Researcher: The target is a DUF1643 domain-containing protein from Gammaproteobacteria.

Target sequence: MTKSAEISECGKYRYQLKRQWNNGNNFVLFIGLNPSIADAEIDDPTLTRCIGFAKRENFDGLIMVNLFAYRATDPNQLVGEKDYLVGSLTDERIKDVLTEVNAVVVCWGNDGSYLGRDKEVLELLKNHVKDKPIYCLDKNKSGQPKHPLYASGEKDWIEYI

Starting minibinder sequence: QSFYSKMSPANKRKLKRIMRQLYQRARREAAAAGGEADADAVFDRLRELVEENIGAELGLDFDDNDYEDLAFVYAQIVEELQ

Here is the predicted structure of the unmutated complex.
Amino acid sequence: MTKSAEISECGKYRYQLKRQWNNGNNFVLFIGLNPSIADAEIDDPTLTRCIGFAKRENFDGLIMVNLFAYRATDPNQLVGEKDYLVGSLTDERIKDVLTEVNAVVVCWGNDGSYLGRDKEVLELLKNHVKDKPIYCLDKNKSGQPKHPLYASGEKDWIEYI
Amino acid sequence: QSFYSKMSPANKRKLKRIMRQLYQRARREAAAAGGEADADAVFDRLRELVEENIGAELGLDFDDNDYEDLAFVYAQIVEELQ
Repeated sequence: MTKSAEISECGKYRYQLKRQWNNGNNFVLFIGLNPSIADAEIDDPTLTRCIGFAKRENFDGLIMVNLFAYRATDPNQLVGEKDYLVGSLTDERIKDVLTEVNAVVVCWGNDGSYLGRDKEVLELLKNHVKDKPIYCLDKNKSGQPKHPLYASGEKDWIEYI
Repeated sequence: QSFYSKMSPANKRKLKRIMRQLYQRARREAAAAGGEADADAVFDRLRELVEENIGAELGLDFDDNDYEDLAFVYAQIVEELQ
């Protein structure tokens, strides 16, 4: 397993995280709400679940980014000014990693609508993703894409946009 | 405001206690196939056990959106007990 993460010098932001378990270049991008404790060395349960989904679909690795780069284990701590929570490099890094993946899975849950971030990132995806599928694991009744820890391993991924 | 954040402190403590028990049960059941528990099997089983038990145990009526609000509690319990 090859592991890396881009964490800000101050430690408050994780802009991206990468895991690779096979040789090859078939990567999938997962877009969650905000990072928890996972870093270059440590996996958290959400990342472990995403690795399982990516392996099920025969990817060689994954990249994780988020609507907000601000690190918090409890989303109720995701309070403050929008730019502060998003992080200054977030949208640039999302654009950068889109060229490195063959598919995108959005999975930020019902809280993804907070501060309008879901719509901003969906617009970014529509403008920068041309020939790659954009999936979710399942849809909530709200229409938001389901969080990985609550998603069934038995369901096929659904085209999201 | 999430469903979890609106719960009383007593109900939050009871929720976490029950989820710890259900996680350990999910691990035992996933391991019963004669080896290390597959993480995906554990996550799927935990989700099922929570849906089957947590509302009745707390005397609360959970819907799909309410369970979604518990995803970070799932993460915390799994991290705690790994």

All structures and effects discussed here are computed predictions, and none has been confirmed by experiment.

What does F43M+D44N do in the binder's helix 2?

Modeller: The modelled interaction gets weaker. Binder F43 rests against target P45, R49 and L149, whereas methionine only grazes L149. Binder D44 forms a salt bridge with target R49 and a hydrogen bond to the backbone of target G153; asparagine manages just a hydrogen bond to R49. Either the reduced packing or the lost charge could be responsible. The starting sequence remains the working design.

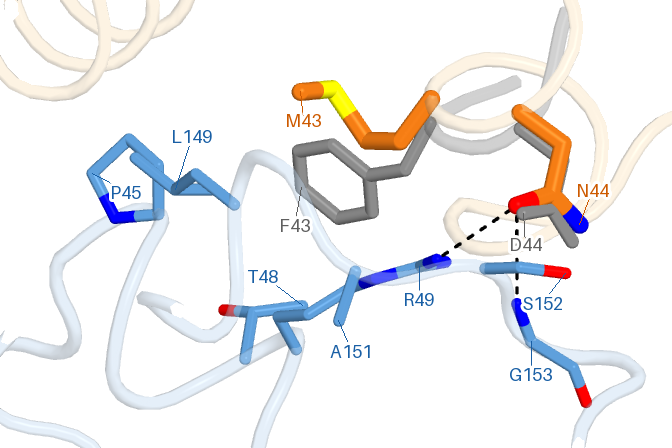
F43M+D44N near target P45, R49, L149 and G153, with old side chains in gray, new ones in orange and target residues in blue. Only one of the repeated predictions is pictured each time, with dashes for its possible hydrogen bonds; a bond that most other predictions lack is treated as absent in the text.

Researcher: What about E79M, in helix 3?

Modeller: The modelled interface improves, and E79M enters the working design. Both side chains lie against target I37 and P45, but glutamate also puts a negative charge near the target's D44. Methionine probably helps by removing that repulsion while suiting the nonpolar neighbours. Elsewhere, binder E68 gains a hydrogen bond to target N110 and binder Y74 gains one to the backbone of target L149, while binder E51 loses its bond to target Y150.

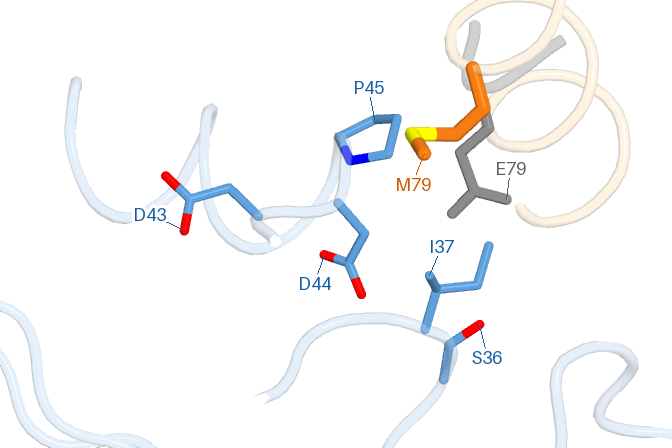
E79M beside target I37, D44 and P45.

Researcher: How does D64H+A71S fare in the same helix?

Modeller: It makes the modelled interaction weaker and is set aside. Binder D64 touches target K141, while histidine finds no lasting partner. Serine at 71 keeps alanine's contact with target H147 but makes that spot more polar. Binder Y74 also loses its hydrogen bond to target L149. The cost cannot be assigned to one mutation.

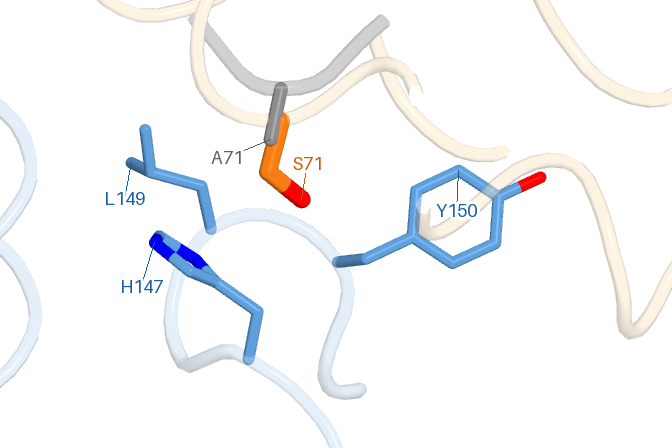
A71S with target H147, L149 and Y150.

Researcher: And Y74F, also in helix 3?

Modeller: The modelled interface is essentially unchanged, so the working design keeps tyrosine. Phenylalanine still sits against target L149 and Y150, but lacks the hydroxyl that bonds to the L149 backbone. The bond from binder E68 to target N110 goes too. This suggests that the ring matters more than the hydroxyl, and that losing the Y74 bond need not explain a poor result.

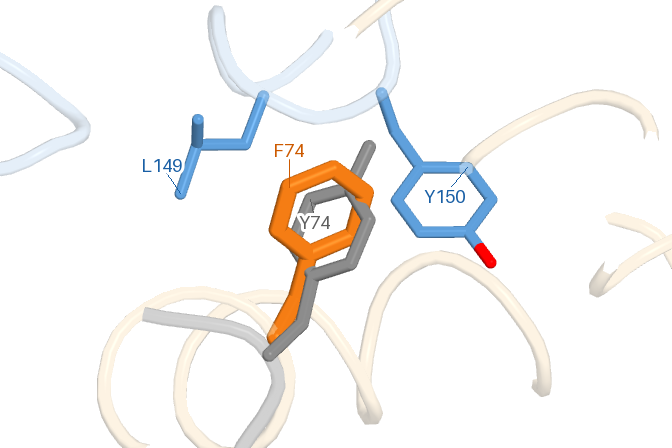
Y74F next to target L149 and Y150.

Researcher: What happens with D40N+R47G+Y74M, across helices 2 and 3?

Modeller: The modelled interface deteriorates, and the variant is dropped. Binder position 40 exchanges its salt bridge with target R49 for hydrogen bonds, and touches target G52 instead of R56. Glycine at 47 gives up arginine's contacts with target Y150 and S152, and may loosen the helix. Methionine at 74 retains target Y150 but loses L149. Any of these could contribute.

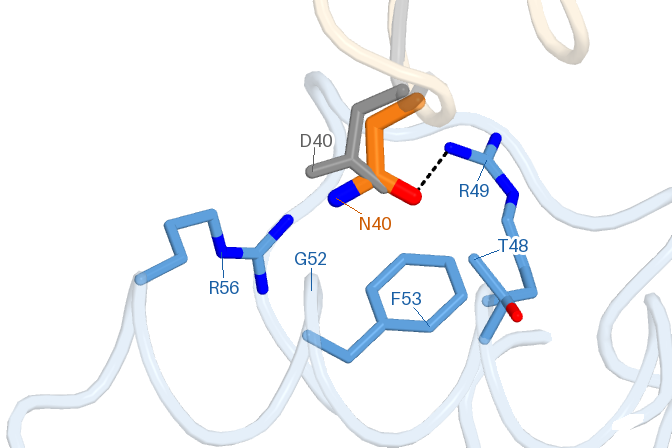
D40N among target R49, G52 and R56.

Researcher: What does A39S+F72L do?

Modeller: The modelled interaction gets weaker, so neither mutation stays. Binder position 39, in helix 2, only brushes target T48 either way, and position 72, in helix 3, still meets target D74 and P75. Binder Y74 loses its bond to target L149, but the contacts offer no clear explanation. Leucine may cover the target's proline less well than a flat ring.

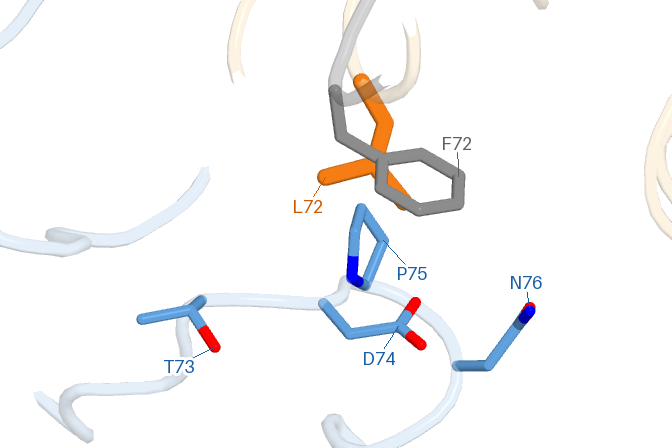
F72L beside target D74 and P75.

Researcher: How about D63E+V78L?

Modeller: This pair weakens the modelled interaction and is left out. Binder position 63, in a loop, has no stable target contact with either acid. In helix 3, leucine at 78 touches target P45 as valine does, and binder Y74 again loses its bond to target L149. The extra bulk might shift the helix, though the contacts do not establish that.

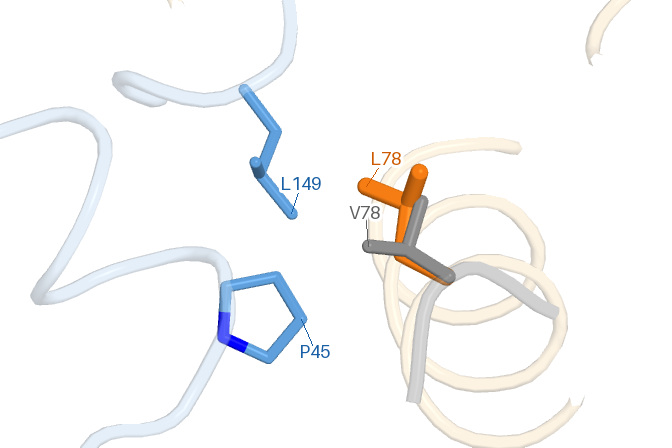
V78L with target P45 and L149.

Researcher: What is predicted for R47F+E51D, in helix 2?

Modeller: The modelled interface deteriorates sharply, and the working design stands. Phenylalanine at 47 keeps target Y150 but loses S152, and the shorter acid at 51 gives up a faint contact with Y150. In helix 3, binder E68 and Y74 lose their hydrogen bonds to the backbones of target H147 and L149, respectively. The pair may therefore disturb how both helices sit on this stretch of the target.

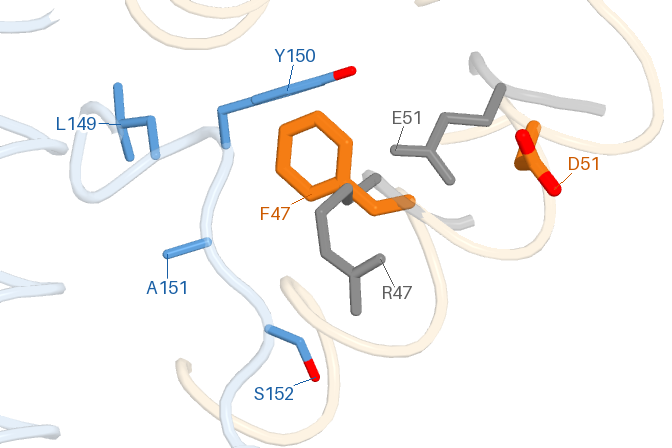
R47F+E51D near target Y150 and S152.

Researcher: And D64E alone?

Modeller: The modelled interaction holds about level, so aspartate stays. Where binder D64 simply touches target K141, the longer glutamate reaches target N140, hydrogen-bonds to the K141 backbone and forms a salt bridge with target K146. The added contacts bring no clear gain, perhaps because ordering a flexible, charged side chain and stripping its water offset them.

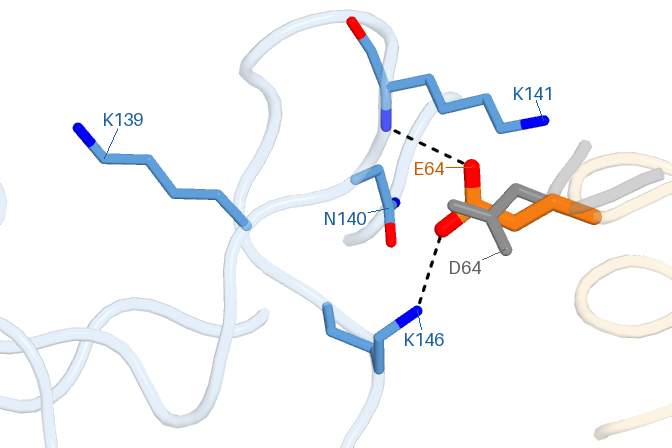
D64E with target N140, K141 and K146.

Researcher: What does Y67L do in helix 3?

Modeller: It leaves the modelled interface much the same and is not adopted. Binder Y67 leans on target Y150, while leucine is linked to it by a backbone hydrogen bond instead. Binder R47 also picks up contact with target A151. An aromatic ring at 67 appears dispensable.

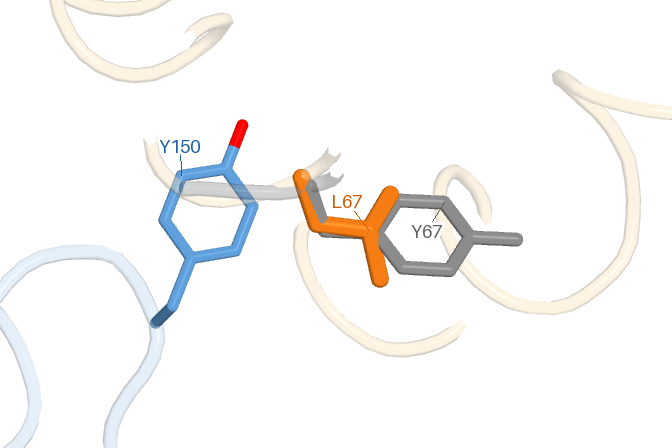
Y67L beside target Y150.

Researcher: What about D44Y+R47M+Y67M?

Modeller: The modelled interaction gets much weaker, and the variant is discarded. The binder cannot be placed reliably, so its new contacts are unknown. The mutations replace binder D44, which holds target R49 and G153, along with binder R47 and Y67, both neighbours of target Y150. Swapping the acid for a bulky ring is a plausible cause, but it is not isolated here.

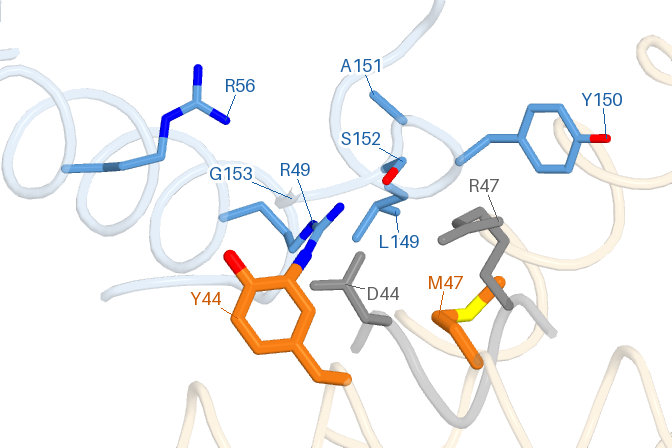
D44Y+R47M with target R49, Y150, S152 and G153.

Researcher: How does R47A fare by itself?

Modeller: The modelled interface deteriorates, so the working design keeps arginine. Alanine still touches target Y150 but no longer reaches target S152, and binder E68 loses its hydrogen bond to target N110. In this sequence, the long side chain seems to supply useful coverage.

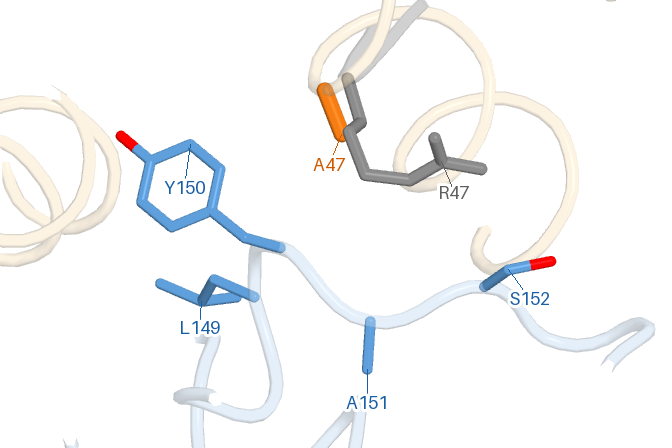
R47A near target Y150 and S152.

Researcher: And S2H+S5G+V50I?

Modeller: The modelled interaction gets stronger, and all three join E79M in the working design. In the binder's N-terminal loop, position 2 trades a hydrogen bond to target N76 for light contact with target N76 and D111, while position 5, previously without a regular partner, now skims N76. Position 50, in helix 2, stays at the fringe of target Y150, and binder D64 loses contact with target K141. These marginal changes do not explain the gain.

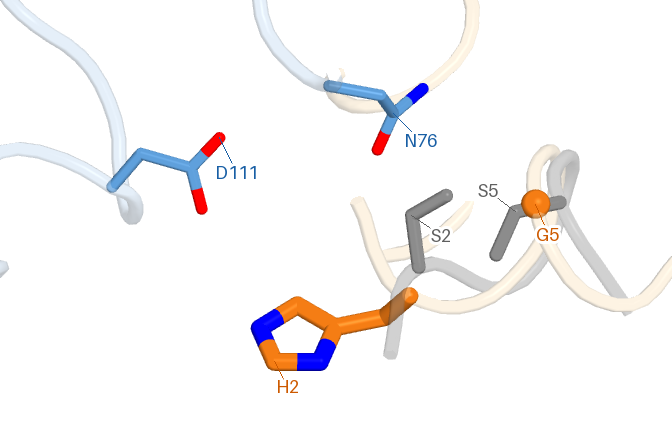
S2H+S5G with target N76 and D111.

Researcher: What does R47A+Y67I do on that background?

Modeller: The modelled interface improves, and both mutations are carried forward. Alanine at 47 keeps target Y150 while giving up A151 and S152. Isoleucine at 67 preserves tyrosine's packing and backbone hydrogen bond with Y150. Binder E51 now settles against Y150 too, and binder D64 regains target K141, with a salt bridge. The smaller side chains may let the helices seat differently. Since R47A alone is unfavourable on the earlier background, its effect seems to depend on Y67I, the three preceding mutations, or both.

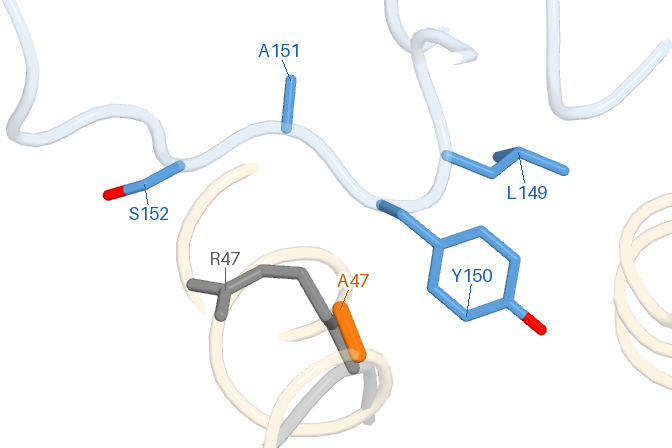
R47A alongside target Y150, A151 and S152.

Researcher: What happens with D40N+A75S?

Modeller: The modelled interaction becomes far weaker, and neither is kept. Binder D40's salt bridge with target R49 becomes a hydrogen bond. Serine at 75, in helix 3, still meets target P45, but brings a hydroxyl to a nonpolar ring, which may be costly. Binder F43 also loses target L149, and binder E51 and A71 lose target Y150, suggesting a wider loosening.

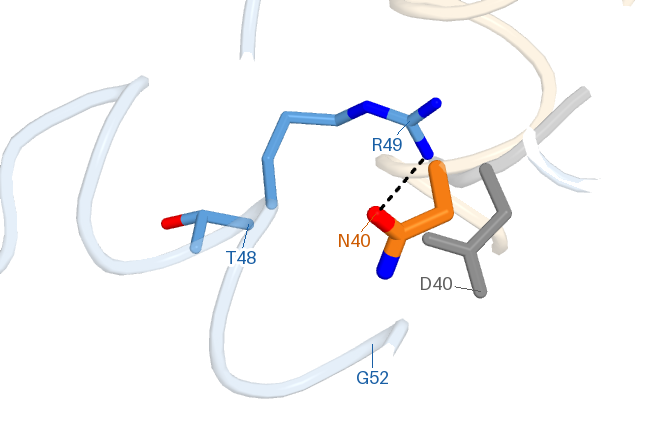
D40N beside target T48, R49 and G52.

Researcher: How about F43L+D64E+Y74F?

Modeller: There is no appreciable change in the modelled interface, and the working design stays as it is. Leucine at 43 keeps target P45, T48 and R49 but loses L149. Glutamate at 64 swaps the salt bridge with target K141 for a bond to its backbone and adds contact with target N140. Phenylalanine at 74 stays against target L149 and Y150 without the hydrogen bond. Binder D40 and D44 both gain packing against target R49, so small gains and losses may cancel.

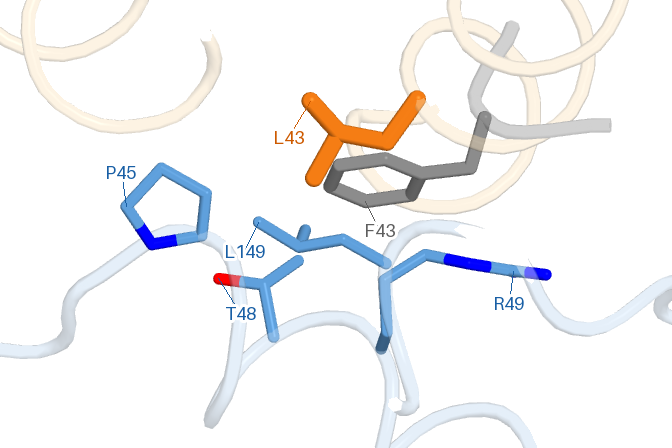
F43L among target P45, T48, R49 and L149.

Researcher: And D40N+D64E?

Modeller: The modelled interface deteriorates, so the pair is set aside. Asparagine at 40 hydrogen-bonds to target R49 in place of the salt bridge, and binder F43 loses target L149. Glutamate at 64 moves its salt bridge from target K141 to K146, adding contact with target N140 and a bond to the K141 backbone. As D64E is neutral earlier, suspicion falls on D40N.

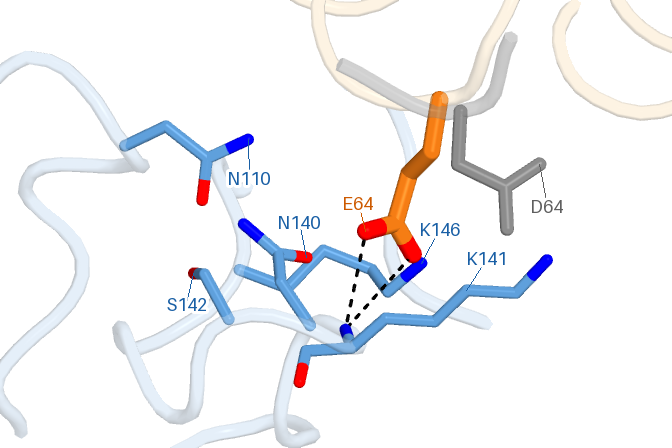
D64E near target N140, K141 and K146.

Researcher: What does D40N do alone?

Modeller: The modelled interaction gets weaker, and aspartate is retained. Again the salt bridge with target R49 becomes a hydrogen bond, and binder F43 parts from target L149. Asparagine is nearly the same size as aspartate, so this points to the negative charge as the useful feature.

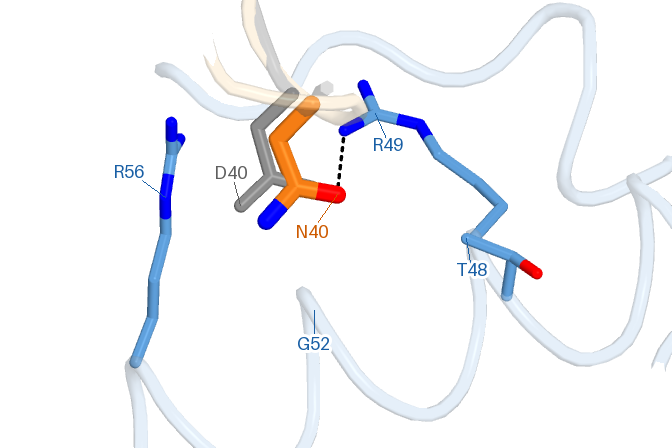
D40N with target T48, R49, G52 and R56.

Researcher: Which design is best overall?

Modeller: The working design with S2H+S5G+R47A+V50I+Y67I+E79M, whose modelled interaction is much stronger than the starting design's and whose interface is predicted with confidence.

Final sequence: QHFYGKMSPANKRKLKRIMRQLYQRARREAAAAGGEADADAVFDRLAELIEENIGAELGLDFDDNDIEDLAFVYAQIVMELQ

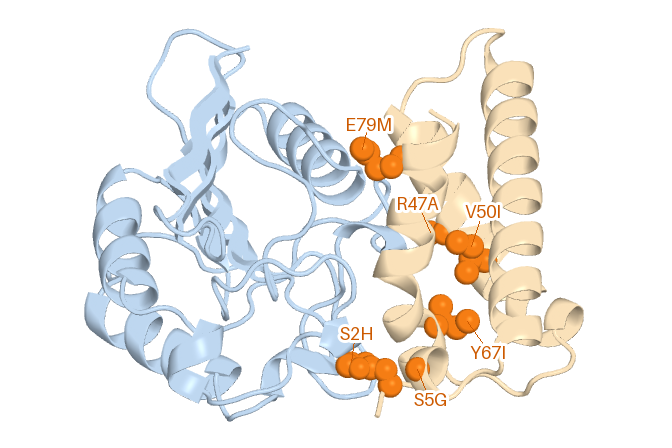
The whole final complex, with the target in pale blue, the binder in pale orange and side chains that differ from the start as orange spheres.

Researcher: So what does this target want from a binder?

Modeller: The predictions favor acids at binder positions 40 and 44, both paired with target R49. The evidence is firmest for D40, since position 44 changes only alongside others. Around target P45 they favor nonpolar side chains: binder F43, A75, V78 and M79, with no negative charge at 79 near the target's D44.

Target Y150 is surrounded by binder A47, E51, I67, A71 and Y74. A ring at 74 appears sufficient without its hydroxyl, 67 can be aliphatic, and alanine at 47 is favored only in the later combination with I67. Binder N65 and E68 hydrogen-bond to target N110, and E68 also to target N140 and H147, though neither is varied. Binder F72 covers target D74 and P75, and either acid serves at 64, near target K141. In the final model, binder H2 hydrogen-bonds to target N76 and D111, but its own contribution is unknown.

The predictions argue against neutralizing binder D40. They also disfavor the combinations that put bulky aromatics at 44 or 47, serine at 71 or 75, or leucine at 72 or 78, although none of those mutations can be blamed alone.